Student: The target is a DUF4180 domain-containing protein from Bacteroidota, possibly just one domain of it, and the binder is an 82-residue minibinder.

Target: MEIQFEFYENGETKVAELLSRTLIHSAAEMLDIMMGAYYQGASSLIIHQGHLSGSFFDLKTGVAGDILQKFSTYRMRLAIIGKFDNFSSKSLADFIRESNKFGRINFCGNIEEARLALSK

Starting binder: SKDEEFREALRILMKKEKLRFLLTPHFMMLDNAKSLEESLKIAEEFEAEMIKNAESEEIKKTIKKFFKLLVEGVREEYAKNQ

Folding the sequences together gives this model.
């Protein structure tokens, strides 16, 4: 399937937002997307929570761990847009805050927040 | 405070590459959990996996403290909803 991005200039960085409506089920699929953005000059990728299959984060598949390691290896930053602004748990809020401060994987509520997080 | 102890433990674990890669899937699965029972099972499974990946007894102690505080918070949140 054709992978399609929208590109943004975030200060000195180039950011790719995934526009395709496919579900990402495997490390190979995510790697193709990541590398597609990378070879078009992006240093950051934005995806939406809906792009991720329900099993993407399942511990037993190992998919999320493999992918997160690849982002670290290529020094690419990721932002995931989803519904993270209604959680009631302090621990989840603390995790998101710390992860967004670390900056490799960012959890955002909308495109404006994602672009801001990735401009740092 | 307990909140500060939790945050400190989290920061320590975030610095350990293998543990950091487990925290994201852990919290995303917790975000999708629909019950206290499901949340506790997720926490138990990830604690066991993080213990396997701990490089020292000091890190294992930090993992156990982290999950103790996490579970206390999860139970408090569900208690509010009766």
């Amino acid at each position: 399937m054709e992978i399609q991005f929208e590109f943004y200039e975030n200060g000195e960085t180039k950011v790719a937002e995934l526009l395709s409506r496919t579900l990402i089920h495997s490390a190979a699929e995510m790697l193709d997307i990541m590398m597609g953005a990378y070879y078009q000059g992006a240093s950051s990728l934005i995806i939406h929570q809906g792009h991720l299959s329900g099993s993407f984060f399942d511990l037993k598949t190992g998919v999320a761990g493999d992918i997160l390691q690849k982002f670290s290896t290529y020094r690419m930053r990721l932002a995931i847009i989803g519904k993270f602004d209604n959680f009631s748990s302090k621990s989840l809020a603390d995790f998101i805050r710390e992860s967004n401060k670390f900056g490799r994987i960012n959890f955002c509520g909308n495109i404006e927040e994602a672009r801001l997080a990735l401009s740092k | 405070s307990k909140d500060e102890e939790f945050r400190e433990a989290l920061r320590i674990l975030m610095k350990k590459e293998k543990l950091r890669f487990l925290l994201t899937p852990h919290f995303m699965m917790l975000d999708n959990a629909k019950s206290l029972e499901e949340s506790l099972k997720i926490a138990e499974e990830f604690e066991a996996e993080m213990i396997k990946n701990a490089e020292s007894e000091e890190i294992k102690k930090t993992i156990k403290k982290f999950f103790k505080l996490l579970v206390e918070g999860v139970r408090e949140e569900y208690a509010k909803n009766q």

How do they fit together?

Tutor: The structures and binding effects here are all computed, with no experimental measurement behind them. The binder's second helix lays Phe21, Leu23, Thr24, Pro25, Phe27, Met28 and Met29 across a largely hydrophobic surface that includes target Phe57, Leu68, Leu92, Phe95 and Phe107. Its first helix runs alongside, with Asp3, Arg7 and Arg11 forming salt bridges to target Lys90, Asp94 and Glu98, respectively. The third helix touches target Leu59, and the fourth touches target Ser89.

Student: What happens if we swap the binder's Phe21 to Ile, Glu49 to Asp and Glu77 to Leu?

Tutor: That mutant is expected to be a much weaker binder. Phe21 originally rests against target Leu68, Gln69 and Ser72, Glu49 against Leu59, and Glu77 against Ser89. The mutant has no reliable placement, so its contacts are unknown and no one swap can be blamed.

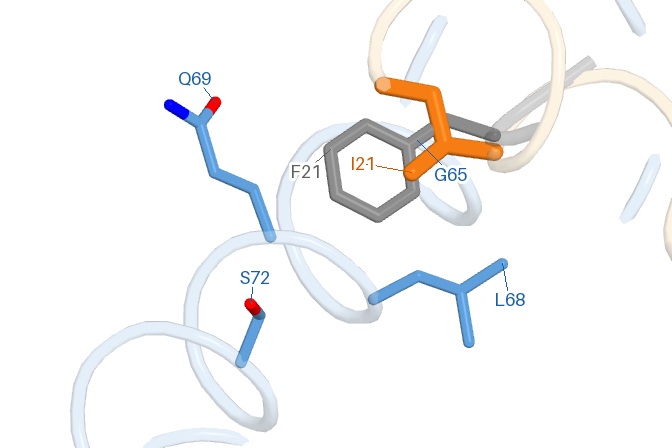
Phe21 to Ile overlaid on the earlier pose near target Leu68, Gln69 and Ser72, with the old side chain gray, the new one orange and target residues blue. The close-ups each come from a single predicted structure, whose polar contacts are dashed; the description keeps to bonds found in a majority of the models.

Student: And Phe6 to Leu alone?

Tutor: The calculation disfavors it. In the first helix, Phe6 lies against target Ser91 and Asp94, while Leu reaches only Ser91. The smaller side chain probably covers less of the target helix.

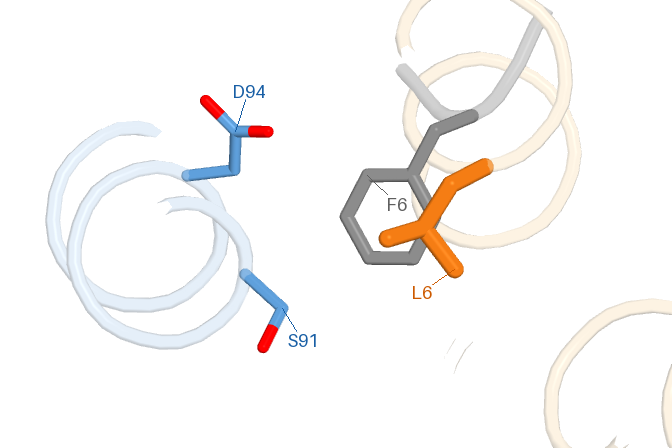
Phe6 to Leu beside target Ser91 and Asp94.

Student: What about Asp3 to Phe, Arg11 to Val and Glu77 to Phe?

Tutor: They are predicted to destabilize the complex greatly, and no dependable pose emerges. Uncharged side chains cannot keep the salt bridges to target Lys90 and Glu98, which may contribute, though the change beside target Ser89 could matter too.

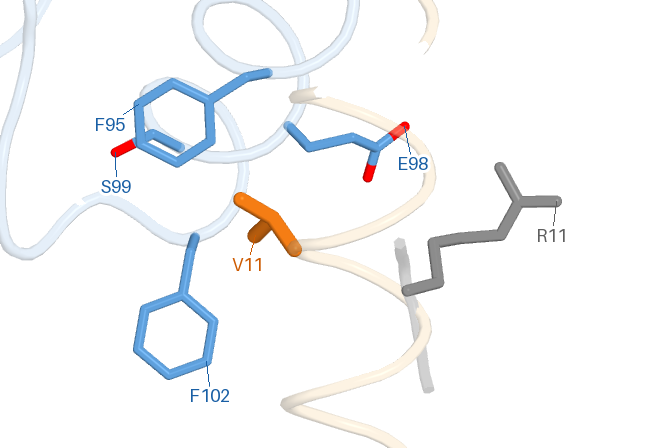
Arg11 to Val overlaid on the earlier pose near target Phe95, Glu98 and Phe102.

Student: Suppose we swap Arg7 to Tyr, Arg20 to Ile and Phe21 to Ser.

Tutor: Expect a far weaker binder, with an uncertain position on the target. Tyr removes the charge paired with target Asp94, Ile shortens the side chain lying on target Phe102, and Ser removes the ring beside target Leu68. Their effects cannot be separated.

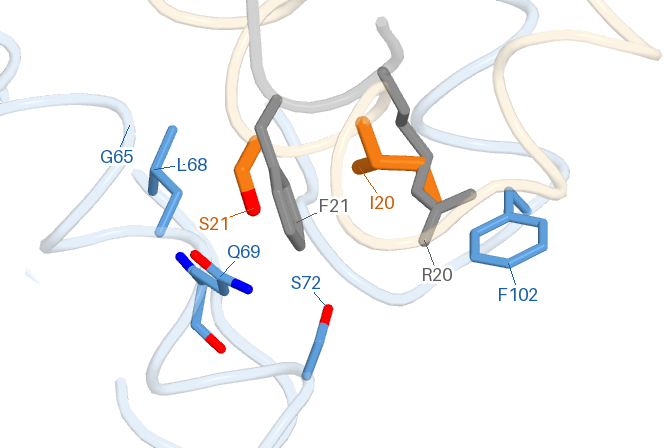
Phe21 to Ser and Arg20 to Ile near target Leu68, Gln69, Ser72 and Phe102.

Student: How about Arg7 to Ile, Arg11 to Ile and Phe21 to Thr?

Tutor: This set is strongly disfavored by the calculation, which cannot place it with confidence. Hydrophobic side chains replace the partners of target Asp94 and Glu98, and the ring at binder position 21 goes too. All three newcomers also branch near the backbone, which tends to suit helices less well.

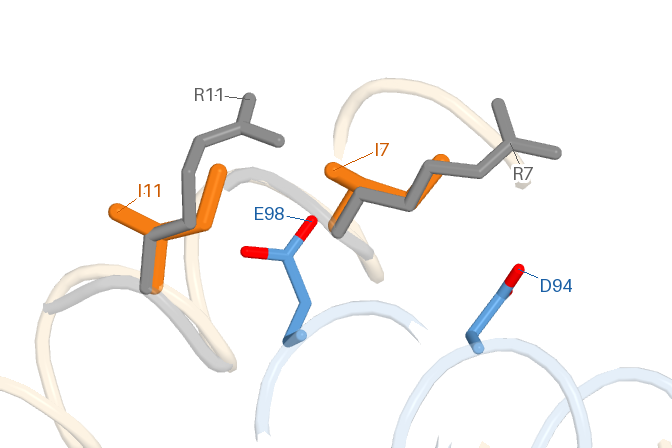
Arg7 to Ile and Arg11 to Ile overlaid on the earlier pose beside target Asp94 and Glu98.

Student: What do Arg11 to Lys, Arg20 to Lys and Phe46 to Ile do?

Tutor: They are predicted to destabilize the complex severely, leaving no trustworthy pose. Lys keeps the charge but lacks arginine's flat tip, which might matter against target Glu98 or Phe102. Losing the third helix's ring against target Leu59 is another possibility.

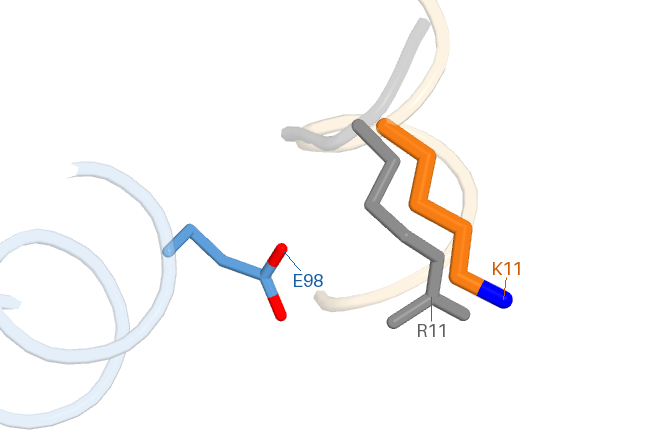
Arg11 to Lys overlaid on the earlier pose beside target Glu98.

Student: And Leu23 to Ile?

Tutor: It is expected to be a much weaker binder. Leu23 sits against target Phe95, but the pose shifts and Ile meets target Met35 instead. Binder Arg11 loses its salt bridge to target Glu98, while binder Met14 and Thr24 leave target Phe102 and Phe107. Leu and Ile are isomers, so shape seems to matter here beyond hydrophobicity.

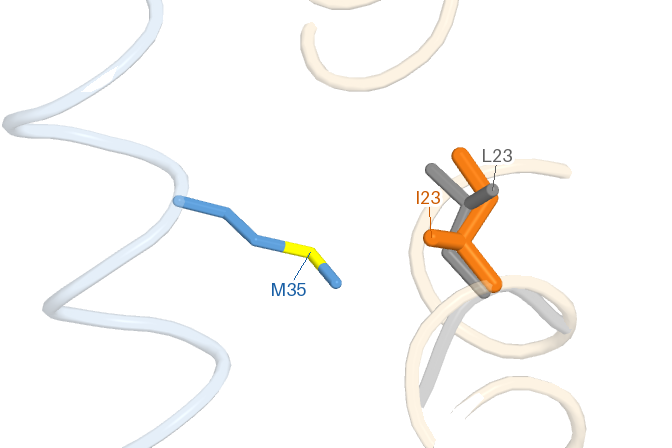
Leu23 to Ile near target Met35, with the old binder overlaid on the new pose.

Student: What about Phe27 to His?

Tutor: The calculation heavily disfavors it and finds no convincing pose. Phe27, in the second helix, nestles against target Ser91, Leu92 and Phe95. The smaller, more polar His ring is probably a poor match for that mostly oily patch.

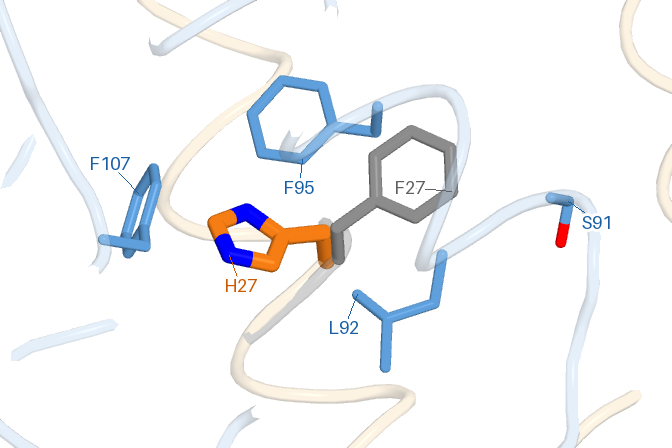
Phe27 to His overlaid on the earlier pose near target Ser91, Leu92 and Phe95.

Student: Now take Leu10 to Trp, Phe21 to Gln and Glu77 to Phe.

Tutor: A far weaker binder is expected, without a settled placement. Leu10 fits against target Asp94, Phe95 and Glu98, where Trp may be too bulky. But Gln also replaces the ring by target Leu68, and Phe replaces the acid by target Ser89, so the cause stays open.

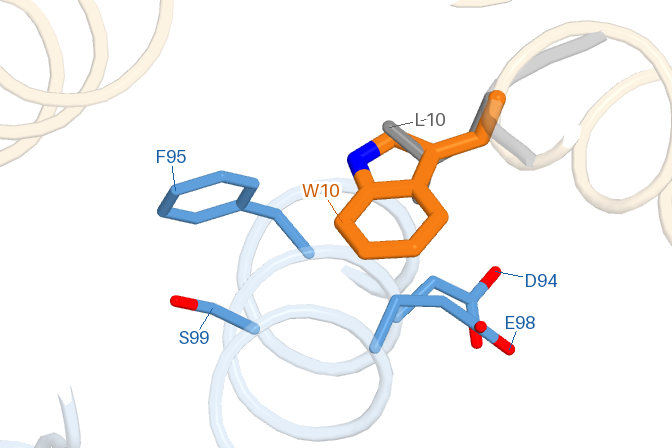
Leu10 to Trp overlaid on the earlier pose near target Asp94, Phe95 and Glu98.

Student: And Phe27 to Ala, Met29 to Arg and Glu49 to Ser?

Tutor: These are predicted to destabilize the complex greatly, and the pose is unresolved. Ala removes the ring from target Leu92 and Phe95, Arg puts a charge where Met touches target Phe57, and Ser shortens the reach toward target Leu59. The His mutant suggests that losing Phe27 could be enough.

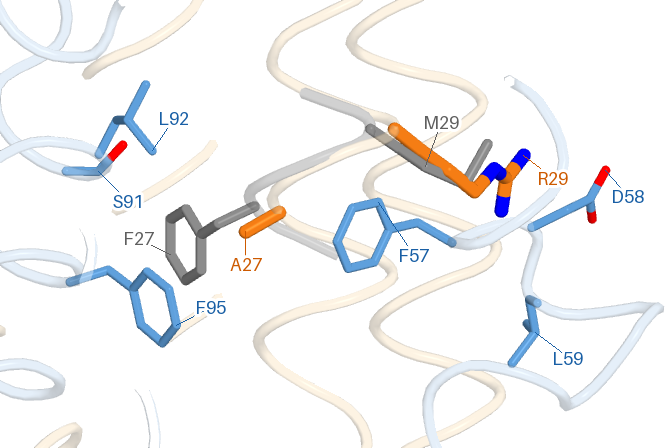
Phe27 to Ala and Met29 to Arg overlaid on the earlier pose near target Phe57, Leu92 and Phe95.

Student: What does Leu10 to Asp do?

Tutor: It is strongly disfavored by the calculation, with no reliable pose. It trades a hydrophobic contact with target Phe95 for a negative charge between target Asp94 and Glu98. Lost packing and repulsion are both plausible causes.

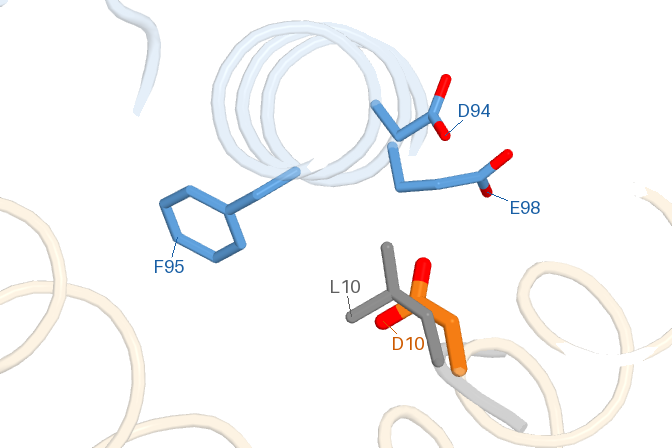
Leu10 to Asp overlaid on the earlier pose near target Asp94, Phe95 and Glu98.

Student: How do Asp3 to Lys, Phe6 to Ile and Thr24 to Ile fare?

Tutor: The mutant is expected to be a much weaker binder. Lys3 loses the salt bridge to target Lys90, and Ile6 only grazes target Ser91 and Asp94. Ile24 keeps threonine's contacts with target Leu68 and Phe107 and adds Phe95 and Ile105. Binder Pro25 moves from target Phe57 to Phe56, and binder Glu77 gains target Phe87. The first-helix losses may outweigh those gains.

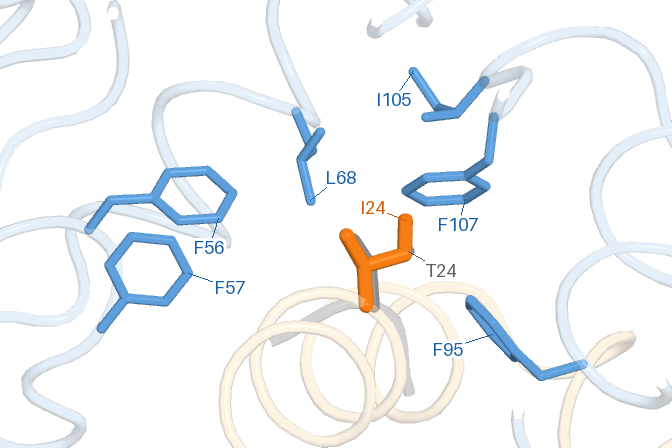
Thr24 to Ile among target Leu68, Phe95, Ile105 and Phe107.

Student: What about His26 to Phe, Phe46 to Tyr and Glu77 to Lys?

Tutor: They are predicted to destabilize the complex sharply, and no firm placement results. His26 has no lasting target contact, Tyr adds a hydroxyl to the ring by target Leu59, and Lys reverses the charge by target Ser89. The contacts don't reveal which matters.

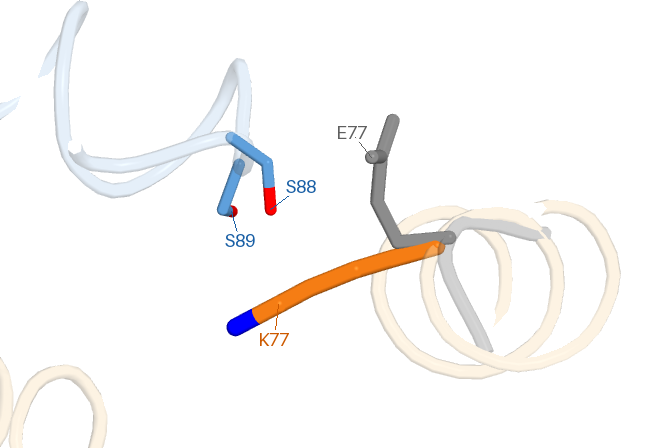
Glu77 to Lys overlaid on the earlier pose beside target Ser88 and Ser89.

Student: And Arg7 to Trp by itself?

Tutor: The calculation strongly disfavors it and cannot settle on a pose. Arg7 pairs with target Asp94, though it also lies near the like-charged target Arg97. A bulky, mostly hydrophobic ring probably suits this charged stretch poorly.

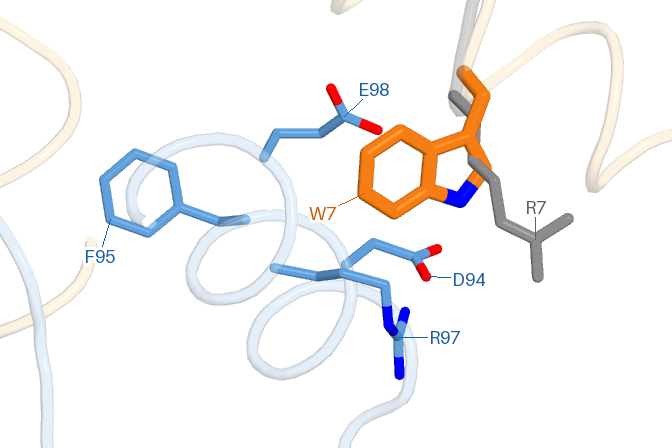
Arg7 to Trp overlaid on the earlier pose near target Asp94, Arg97 and Glu98.

Student: What about Arg7 to Lys, Thr24 to Ile and Glu45 to Arg?

Tutor: This mutant is expected to be a stronger binder, and it replaces the start as the best design so far. Ile24 again adds target Phe95 and Ile105 to its contacts, and binder Pro25 again trades target Phe57 for Phe56. Lys7 touches target Asp94 without the salt bridge and sits near target Lys90 and Arg97. Arg45, like the Glu before it, just brushes target Leu59. Fuller hydrophobic packing by Ile24 is a plausible explanation, but that swap is never tested alone.

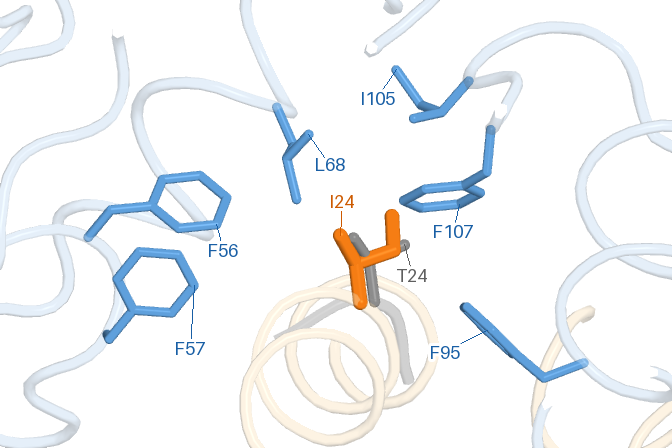
Thr24 to Ile near target Phe56, Leu68, Phe95, Ile105 and Phe107.

Student: From that design, what if we swap Phe21 to Tyr, Phe27 to Arg and Glu49 to Phe?

Tutor: A far weaker binder is expected, with no credible pose. Arg brings a charge to target Leu92 and Phe95, where His already fares badly. The added hydroxyl near target Gly65, Leu68 and Gln69, or the new ring by target Leu59, could also contribute.

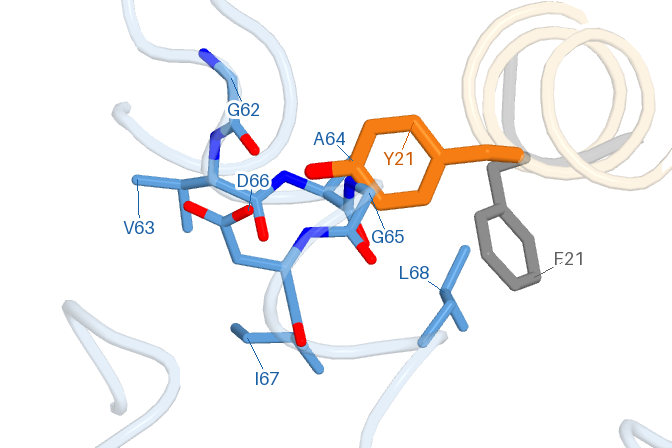
Phe21 to Tyr overlaid on the earlier pose near target Ala64, Gly65 and Leu68.

Student: And Gly73 to Glu?

Tutor: It is predicted to stabilize the complex, making this the best design so far. Gly73, in the fourth helix, has no steady contact with the target. Glu hydrogen-bonds to target Ser89 and Ser91 and to the backbone of Lys90 and Ser91, and rests against those last two. Its carboxylate probably caps the start of that target helix, where backbone NH groups need partners. Binder Lys7 also no longer lies close to target Lys90.

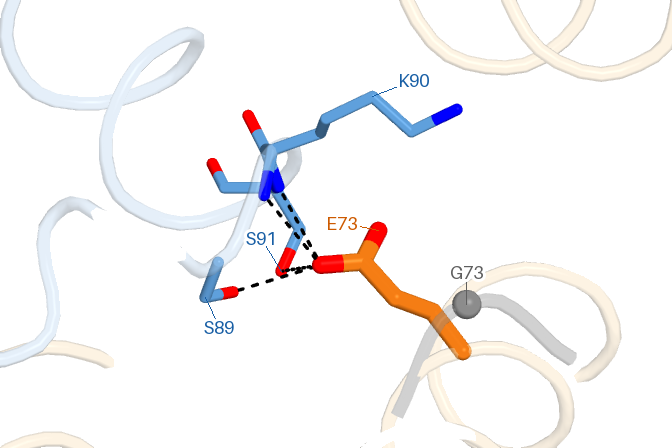
Gly73 to Glu beside target Ser89, Lys90 and Ser91.

Student: Keeping that, what do Lys7 to Gln, Asp31 to Asn and Thr62 to Ile do?

Tutor: The calculation favors them over the best design so far, so they carry forward. Gln7 hydrogen-bonds to target Asp94 and removes the like charge near target Arg97. Asn31 stays against target Phe84 and Leu92 and adds a hydrogen bond to the backbone of target Lys83, which its amide can donate and a charged Asp cannot. Position 62 makes no steady target contact either way. The new bonds may explain the gain, though no swap is isolated.

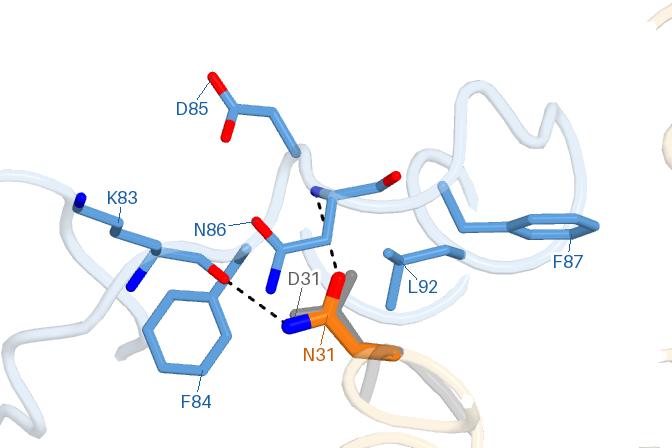
Asp31 to Asn near target Lys83, Phe84 and Leu92.

Student: Which design is best overall?

Tutor: That last mutant, which differs from the start by Gln7, Ile24, Asn31, Arg45, Ile62 and Glu73. It is expected to be a much stronger binder than the start, and its interface is predicted with confidence.

Final binder: SKDEEFQEALRILMKKEKLRFLLIPHFMMLNNAKSLEESLKIAERFEAEMIKNAESEEIKKIIKKFFKLLVEEVREEYAKNQ

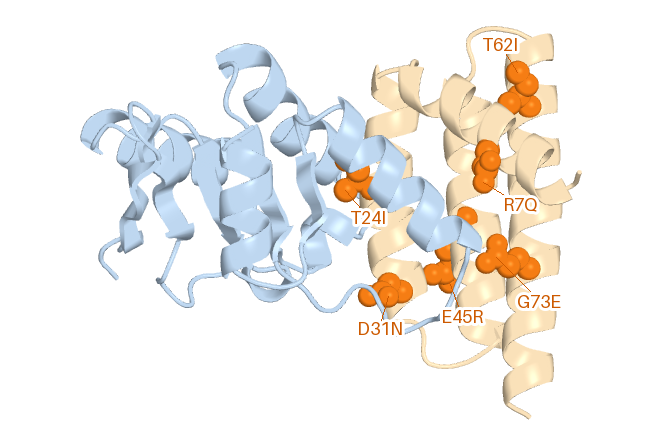
The final complex, with the target pale blue, the binder pale orange and side chains that differ from the start as orange spheres.

Student: So what does this target want from a binder?

Tutor: The predictions favor well-fitted hydrophobic side chains around target Phe95: binder Leu10, Leu23 and Phe27, with Phe6 nearby against target Ser91. Single swaps support each of these. Binder Ile24 also reaches target Leu68, Ile105 and Phe107, and binder Met14, Phe21 and Met28 extend the packing, though their individual contributions are untested.

Around that core, the predictions favor polar partners. The clearest is binder Glu73 at target Ser89 to Ser91. Binder Gln7 at target Asp94 and Asn31 at the target Lys83 backbone are supported only as part of a group, and binder Asp3 keeps its salt bridge to target Lys90.

On the binder, they argue against an acid at position 10, polar, charged or tiny replacements at 27, a bulky ring at 7, a smaller side chain at 6, and even the change from Leu to Ile at 23.